# Mutations in a minibinder against a cupin domain protein

The target was an Actinomycetes (S)-ureidoglycine aminohydrolase cupin domain-containing protein, or possibly one domain of it: MTAVHPIPTDARNIAAMTPSAYVTADTLRAGDPKEHEMIHLSSGDEKFTVGSWRAEPYREYIESYPGDEYTRVLEGSVTLTADDGVSHTFGPGDAFTLTKGWRGEYRVDEPLLKQFAIYVP

The starting design was a 63-residue helical minibinder: QNMTVYEASSYYFRTALDALRKLAENGSLSEEDEEMFKELLKFLRGAAPIKATYYKSIYKELQ

In silico complex, binder last:
Amino acid sequence: MTAVHPIPTDARNIAAMTPSAYVTADTLRAGDPKEHEMIHLSSGDEKFTVGSWRAEPYREYIESYPGDEYTRVLEGSVTLTADDGVSHTFGPGDAFTLTKGWRGEYRVDEPLLKQFAIYVP
Amino acid sequence: QNMTVYEASSYYFRTALDALRKLAENGSLSEEDEEMFKELLKFLRGAAPIKATYYKSIYKELQ
């Protein structure tokens, strides 16, 4: 079945989102992300996902990103720091990609709202 | 017992990783361990679906 999936305006409303648990005690370095998500599309094989994700300020270290991801930042900020120390900060209107296997620090300094599409092979 | 979201998710991720380690080391899982792994994946699909897909793909790779 094919369909058009509008992304509702209330995808930005935390009350319409579901708590998520991608950040674990093992990876958390600072803060309390209070993360929430809304899934807009999951392919039939579940390998391709489009969603919205929200977090309060926090830091984590990611050992290996699970897939190839496109991200658009709608609110707040995210800073990605690779192991070589190179940092990139993205704010509202910015976009970036991460490749499967990326490792580094994922830092939120201002409450983040992002939209993403990720392929997990 | 009141577990934090972070403690609960860590338990499920660590348990899934332990099962994958057993599979890699032994070449197979017992039927009980395999059912436990599948139940843990169902929980992760509710709380962190993208990571559930990631662990499922590793499981299939090790078969």
């Amino acid at each position: 079945m094919t369909a058009v999936h509008p992304i509702p305006t209330d995808a930005r409303n935390i009350a319409a989102m579901t708590p998520s648990a991608y950040v674990t005690a093992d990876t958390l370095r600072a803060g309390d992300p209070k993360e929430h998500e809304m899934i807009h599309l999951s392919s039939g094989d579940e390998k391709f996902t489009v969603g919205s994700w929200r977090a309060e300020p926090y830091r984590e270290y990611i050992e290996s990103y699970p897939g190839d991801e496109y991200t658009r930042v709608l609110e707040g900020s995210v800073t990605l720091t690779a192991d070589d120390g190179v940092s990139h900060t993205f704010g509202p209107g910015d976009a970036f990609t991460l490749t499967k296997g990326w490792r580094g620090e994922y830092r939120v300094d201002e409450p983040l709202l992002k939209q993403f599409a990720i392929y997990v092979p | 017992q009141n577990m934090t979201v972070y403690e609960a998710s860590s338990y499920y991720f660590r348990t899934a990783l332990d099962a994958l380690r057993k599979l890699a080391e032994n070449g197979s899982l017992s039927e009980e361990d395999e059912e436990m792994f599948k139940e843990l994946l169902k929980f992760l699909r509710g709380a962190a679906p993208i990571k559930a897909t990631y662990y499922k793909s590793i499981y299939k790779e090790l078969q």

The site consisted mostly of target loops, including P19–D26, E46, K47, P66 and V120, along with strand residues such as E37, T49, F116 and I118. All structures and outcomes here were computed, and none was checked by experiment.

## I50W

The first candidate, I50W, was predicted to bind far worse than the starting design. In helix 3, the isoleucine had nestled among target Y22, T49, P66, F116 and I118, with its backbone hydrogen-bonded to Y22. The mutant could not be placed reliably, so crowding by the larger indole was only a plausible explanation. Isoleucine stayed.

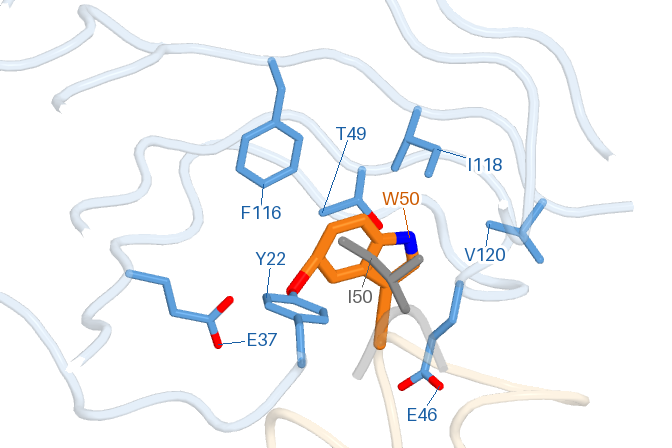
I50W near target Y22, T49, F116 and I118, with the old side chain gray, the new one orange and target residues blue. In every panel, a dashed line is a polar contact in that particular model; a bond that most other predictions lack is treated as absent in the text.

## K51I

K51I also came out far behind the start in the prediction and was dropped. This helix 3 lysine had lain against target Y22 and hydrogen-bonded to its backbone. A branched, nonpolar side chain may have lacked the necessary reach or polarity, but there was no dependable model of the complex to inspect.

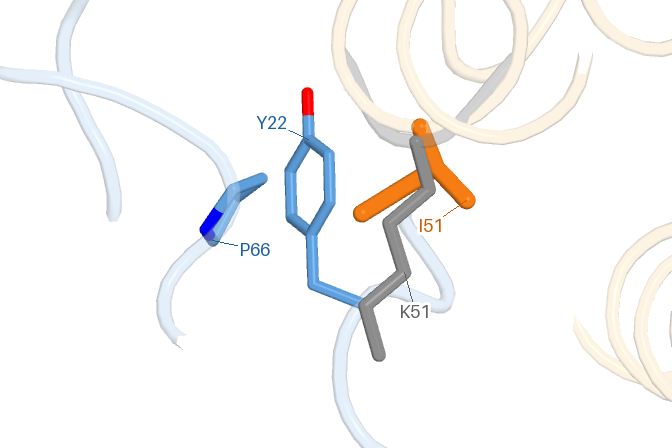
K51I beside target Y22 and P66.

## V5L+L17K

With V5L+L17K, predicted binding was far stronger, making this the best design so far. In helix 1, V5 had only grazed target A21, whereas the longer leucine reached P19, S20 and A21. Binder Y6 also shifted from target D32 and P33 to V23 and T24, gaining a hydrogen bond to the A25 backbone.

Position 17 had no consistent target contact before or after. Leucine therefore looked the likelier contributor, although neither mutation was tested alone.

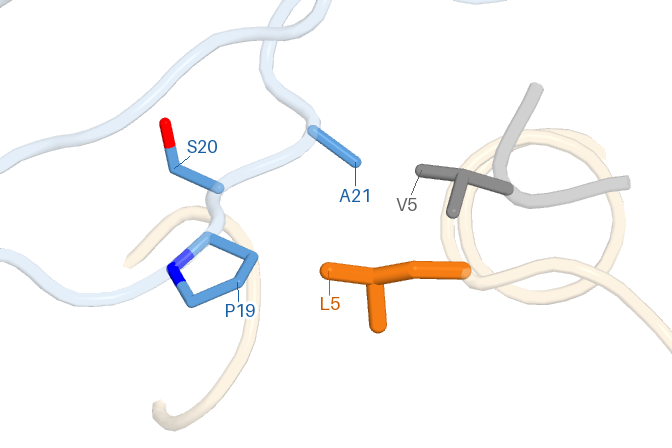
V5L beside target P19, S20 and A21.

## S10Q+A47H

S10Q+A47H was a poorer predicted binder than the best design so far and was set aside. In helix 1, glutamine preserved serine's contact with target T24 and its hydrogen bond to the A25 backbone, adding packing against A25. In helix 2, histidine retained the main-chain bond to target A21.

Some contacts formed elsewhere, but binder Y6 lost target L28 and binder S9 lost its bond to the target A21 backbone. The added bulk may have displaced helix 1, with either mutation responsible.

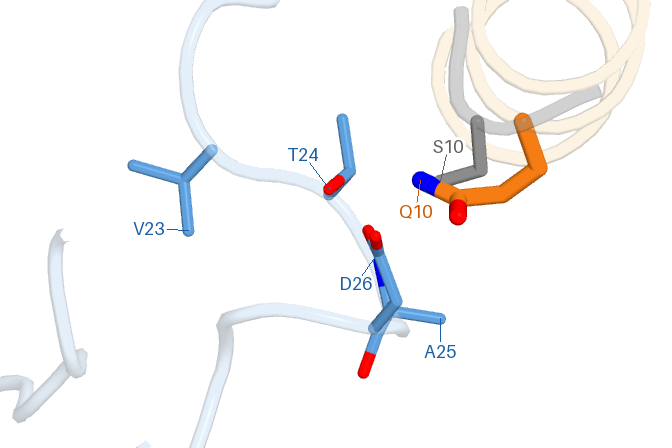
S10Q alongside target V23, T24, A25 and D26.

## A47S

A47S left predicted binding essentially unchanged, so alanine remained. The hydrogen bond to target A21 persisted, and binder R45 gained packing against target E46. Because the A21 bond joined two backbones, a side-chain hydroxyl probably had little to add.

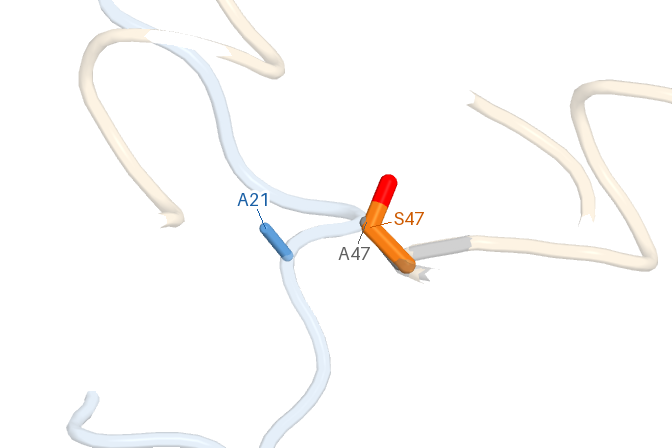
A47S next to target A21.

## Y54L

Y54L came out about level in the prediction and was not kept. Leucine covered target P66 and V120 from helix 3 as tyrosine had, suggesting that a hydrophobic side chain sufficed without a ring. Elsewhere, gains at target P66 and P121 accompanied losses at Y22.

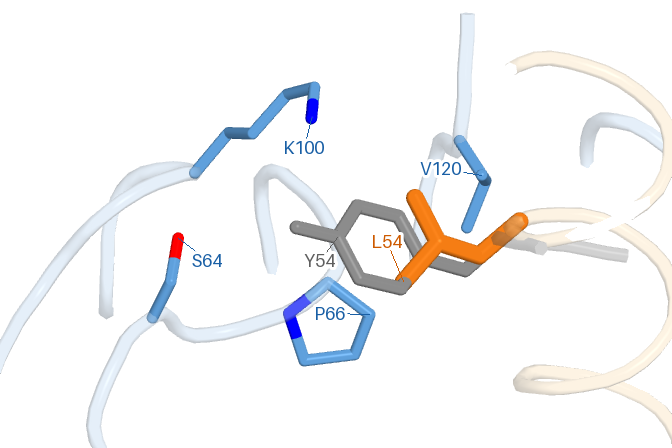
Y54L with target S64, P66, K100 and V120.

## K56R

The K56R candidate was expected to bind about as well as the best design so far, which stayed in place. Arginine maintained the salt bridge from helix 3 to target E46, as suited another positive side chain. Its extra hydrogen bond to the target D45 backbone brought no evident benefit.

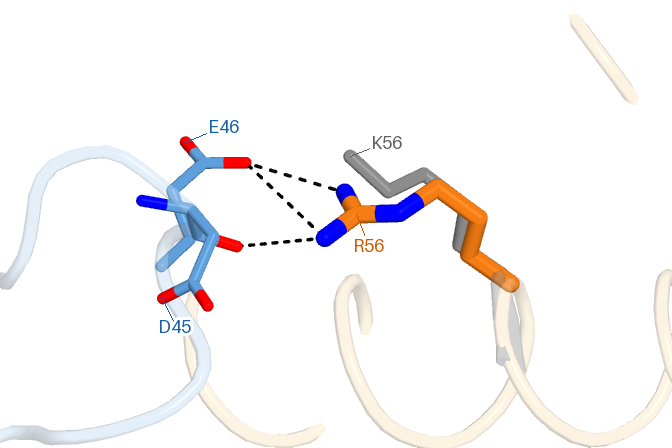
K56R near target D45 and E46.

## L40A

L40A was predicted to bind better and was carried forward. Neither side chain at this helix 2 position made lasting contact with the target. Elsewhere, binder F13 gained target Y22 and binder K51 gained target P66, while binder P49 and K51 each lost an interaction with Y22. The smaller residue may have let the helices settle differently, but the contacts offered no clear explanation.

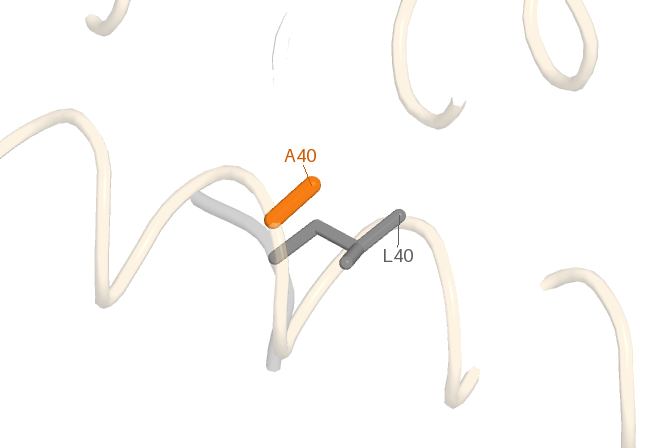
L40A, with no target residue close enough to show.

## L5W

Predicted binding was much weaker with L5W, so leucine stayed. It had spanned target P19, S20 and A21, while tryptophan touched only P19, and binder S9 lost its bond to the target A21 backbone. Taken with valine's limited reach, this suggested that the loop accommodated a medium-sized side chain best.

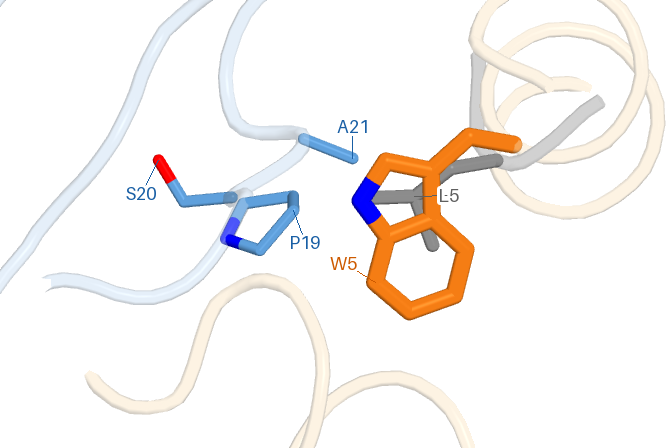
L5W beside target P19, S20 and A21.

## F13Q

F13Q came out ahead in the prediction and joined the best design so far. The helix 1 phenylalanine had rested against target Y22 and T24. Glutamine still touched T24 and added hydrogen bonds to the backbone of target A21 and Y22.

Satisfying those loop groups with an amide apparently outweighed several losses: the bond from binder I50 to target Y22, and packing by binder K51 and Y54 against target P66 and V120, respectively.

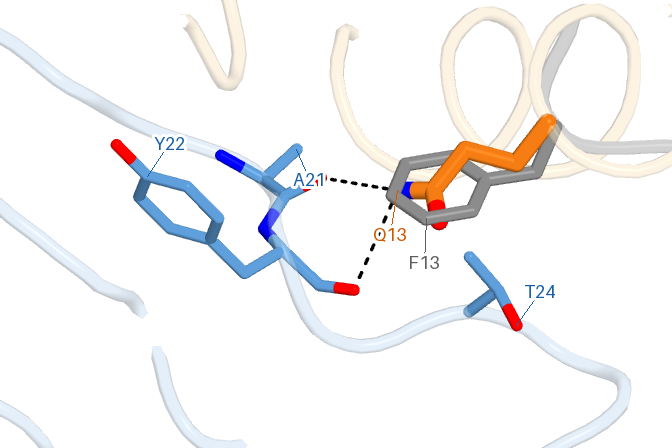
F13Q with target A21, Y22 and T24.

## Y6F+R45K

Y6F+R45K made no real difference to predicted binding and was not adopted. Phenylalanine retained the ring contacts with target V23, T24, A25 and L28 but lost the hydrogen bond to A25. In helix 2, lysine formed a salt bridge with target E46, which arginine had only skimmed, and binder K56 paired with E46 too. The mutations could have been individually neutral or have offset each other.

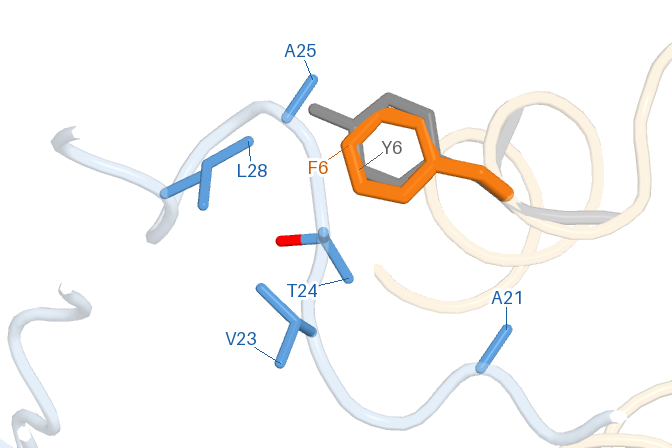
Y6F among target V23, T24, A25 and L28.

## A48W+T53R

A48W+T53R was expected to be a much weaker binder and was discarded. In the binder's loop, tryptophan kept alanine's contact with target Y22 and added packing and a hydrogen bond at A21. However, binder Q13 and A47 lost their bonds to that stretch of backbone.

In helix 3, arginine traded threonine's bond to the target E46 backbone for bonds to V120 and P121, bringing its positive charge near target K47. Crowding, repulsion or both could have been responsible.

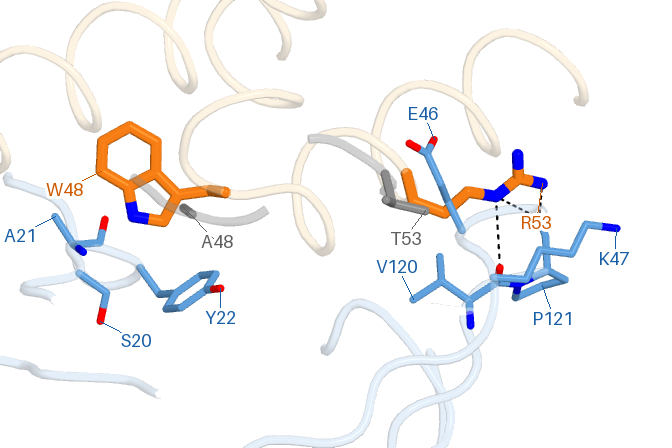
A48W+T53R with target A21, Y22, E46, K47, V120 and P121.

## A47V

A47V was predicted to bind about equally well and was not retained. The main-chain bond to target A21 survived, valine added packing there, and binder K17 paired with target D26. As with serine, a modest side-chain change seemed to matter little to a backbone interaction.

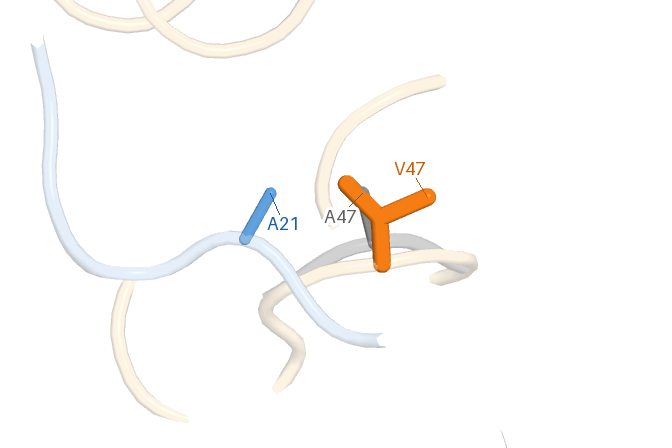
A47V next to target A21.

## Q13S

The prediction put Q13S roughly even with the best design so far, so glutamine stayed. The shorter serine lost the bonds to target A21 and Y22 and scarcely reached T24. Meanwhile, binder I50 and K51 regained hydrogen bonds to target Y22, perhaps compensating. Glutamine's own bonds thus appeared dispensable, and part of its earlier advantage may have come from removing phenylalanine.

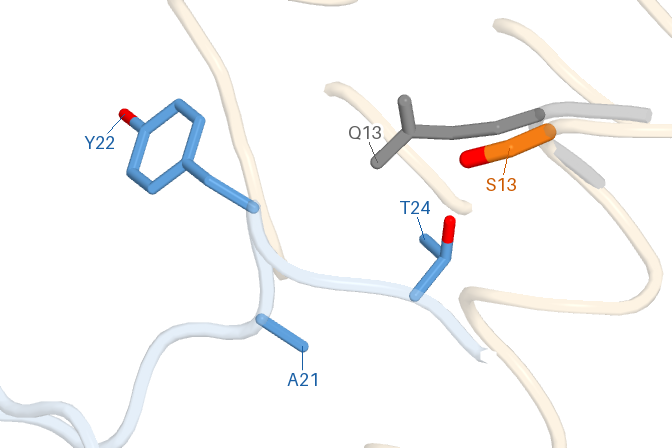
Q13S with target A21, Y22 and T24.

## S9L

S9L was a far poorer predicted binder and was dropped. The helix 1 serine had both touched target A21 and hydrogen-bonded to its backbone, whereas leucine offered only packing. Binder L5 also lost target S20 and A21, and binder Y6 lost target V23, suggesting that the larger side chain pushed the helix off the loop.

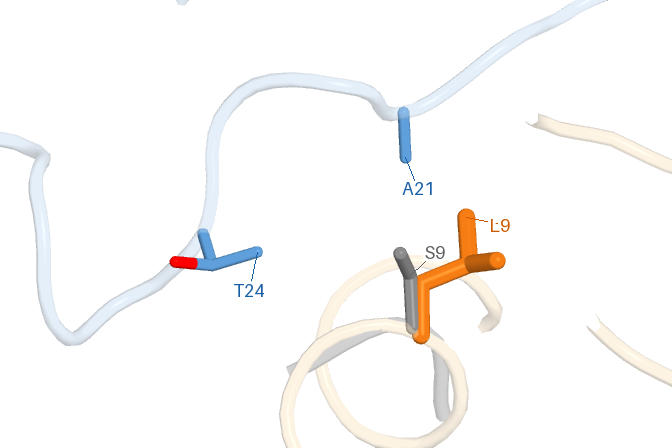
S9L near target A21 and T24.

## S57M

With S57M, predicted binding stayed about the same, and serine was retained. From helix 3, serine had only brushed target V120 and P121, while methionine lay against K47 and P121. Binder K56 also regained its salt bridge to target E46. These contacts may have been too peripheral to matter.

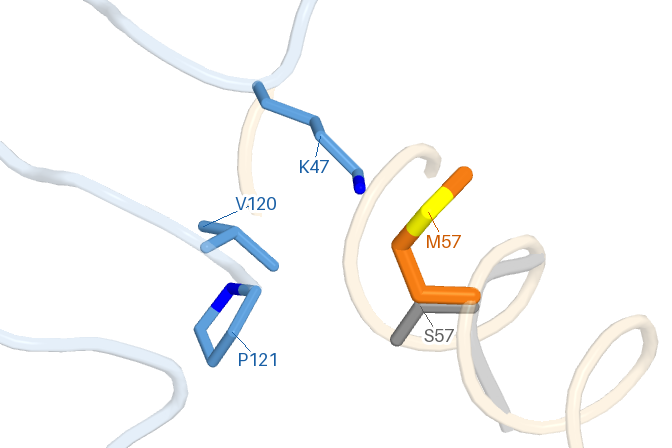
S57M near target K47, V120 and P121.

## What this target wants from a binder

The best design overall carried V5L+F13Q+L17K+L40A and was predicted to bind far better than the start: QNMTLYEASSYYQRTAKDALRKLAENGSLSEEDEEMFKEALKFLRGAAPIKATYYKSIYKELQ

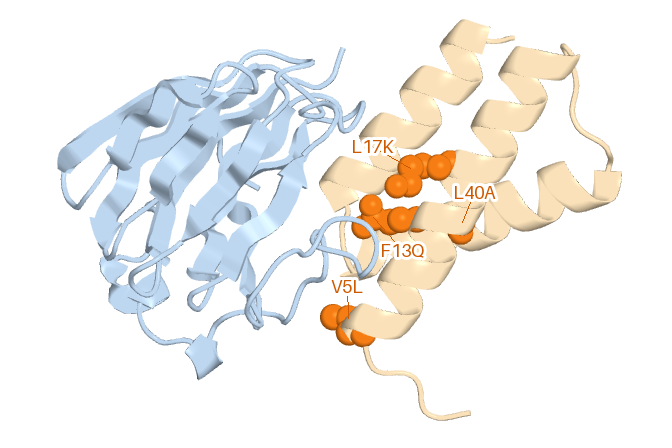
The final complex, with the target pale blue, the binder pale orange and the mutated side chains as orange spheres.

The predictions favored a close fit between helix 1 and the target's P19–D26 loop. On the binder, that meant a medium-sized hydrophobic residue at 5, an aromatic ring at 6, small hydrogen-bonding residues at 9 and possibly 10, and glutamine or serine at 13. Binder R14, never varied, paired with target D26.

Further along the binder, the predictions favored isoleucine at 50 against target Y22, T49, F116 and I118, lysine at 51 beside target Y22, and alanine at 40, away from the interface. Binder position 47 tolerated alanine, serine or valine, 54 tyrosine or leucine, and 56 lysine or arginine.

They disfavored tryptophan at binder positions 5 and 50, leucine at 9, isoleucine at 51, and the pairs S10Q+A47H and A48W+T53R. Extra contacts around target E46 and P121 brought no clear predicted gain, so preserving the fit along target A21 and Y22 appeared to matter more.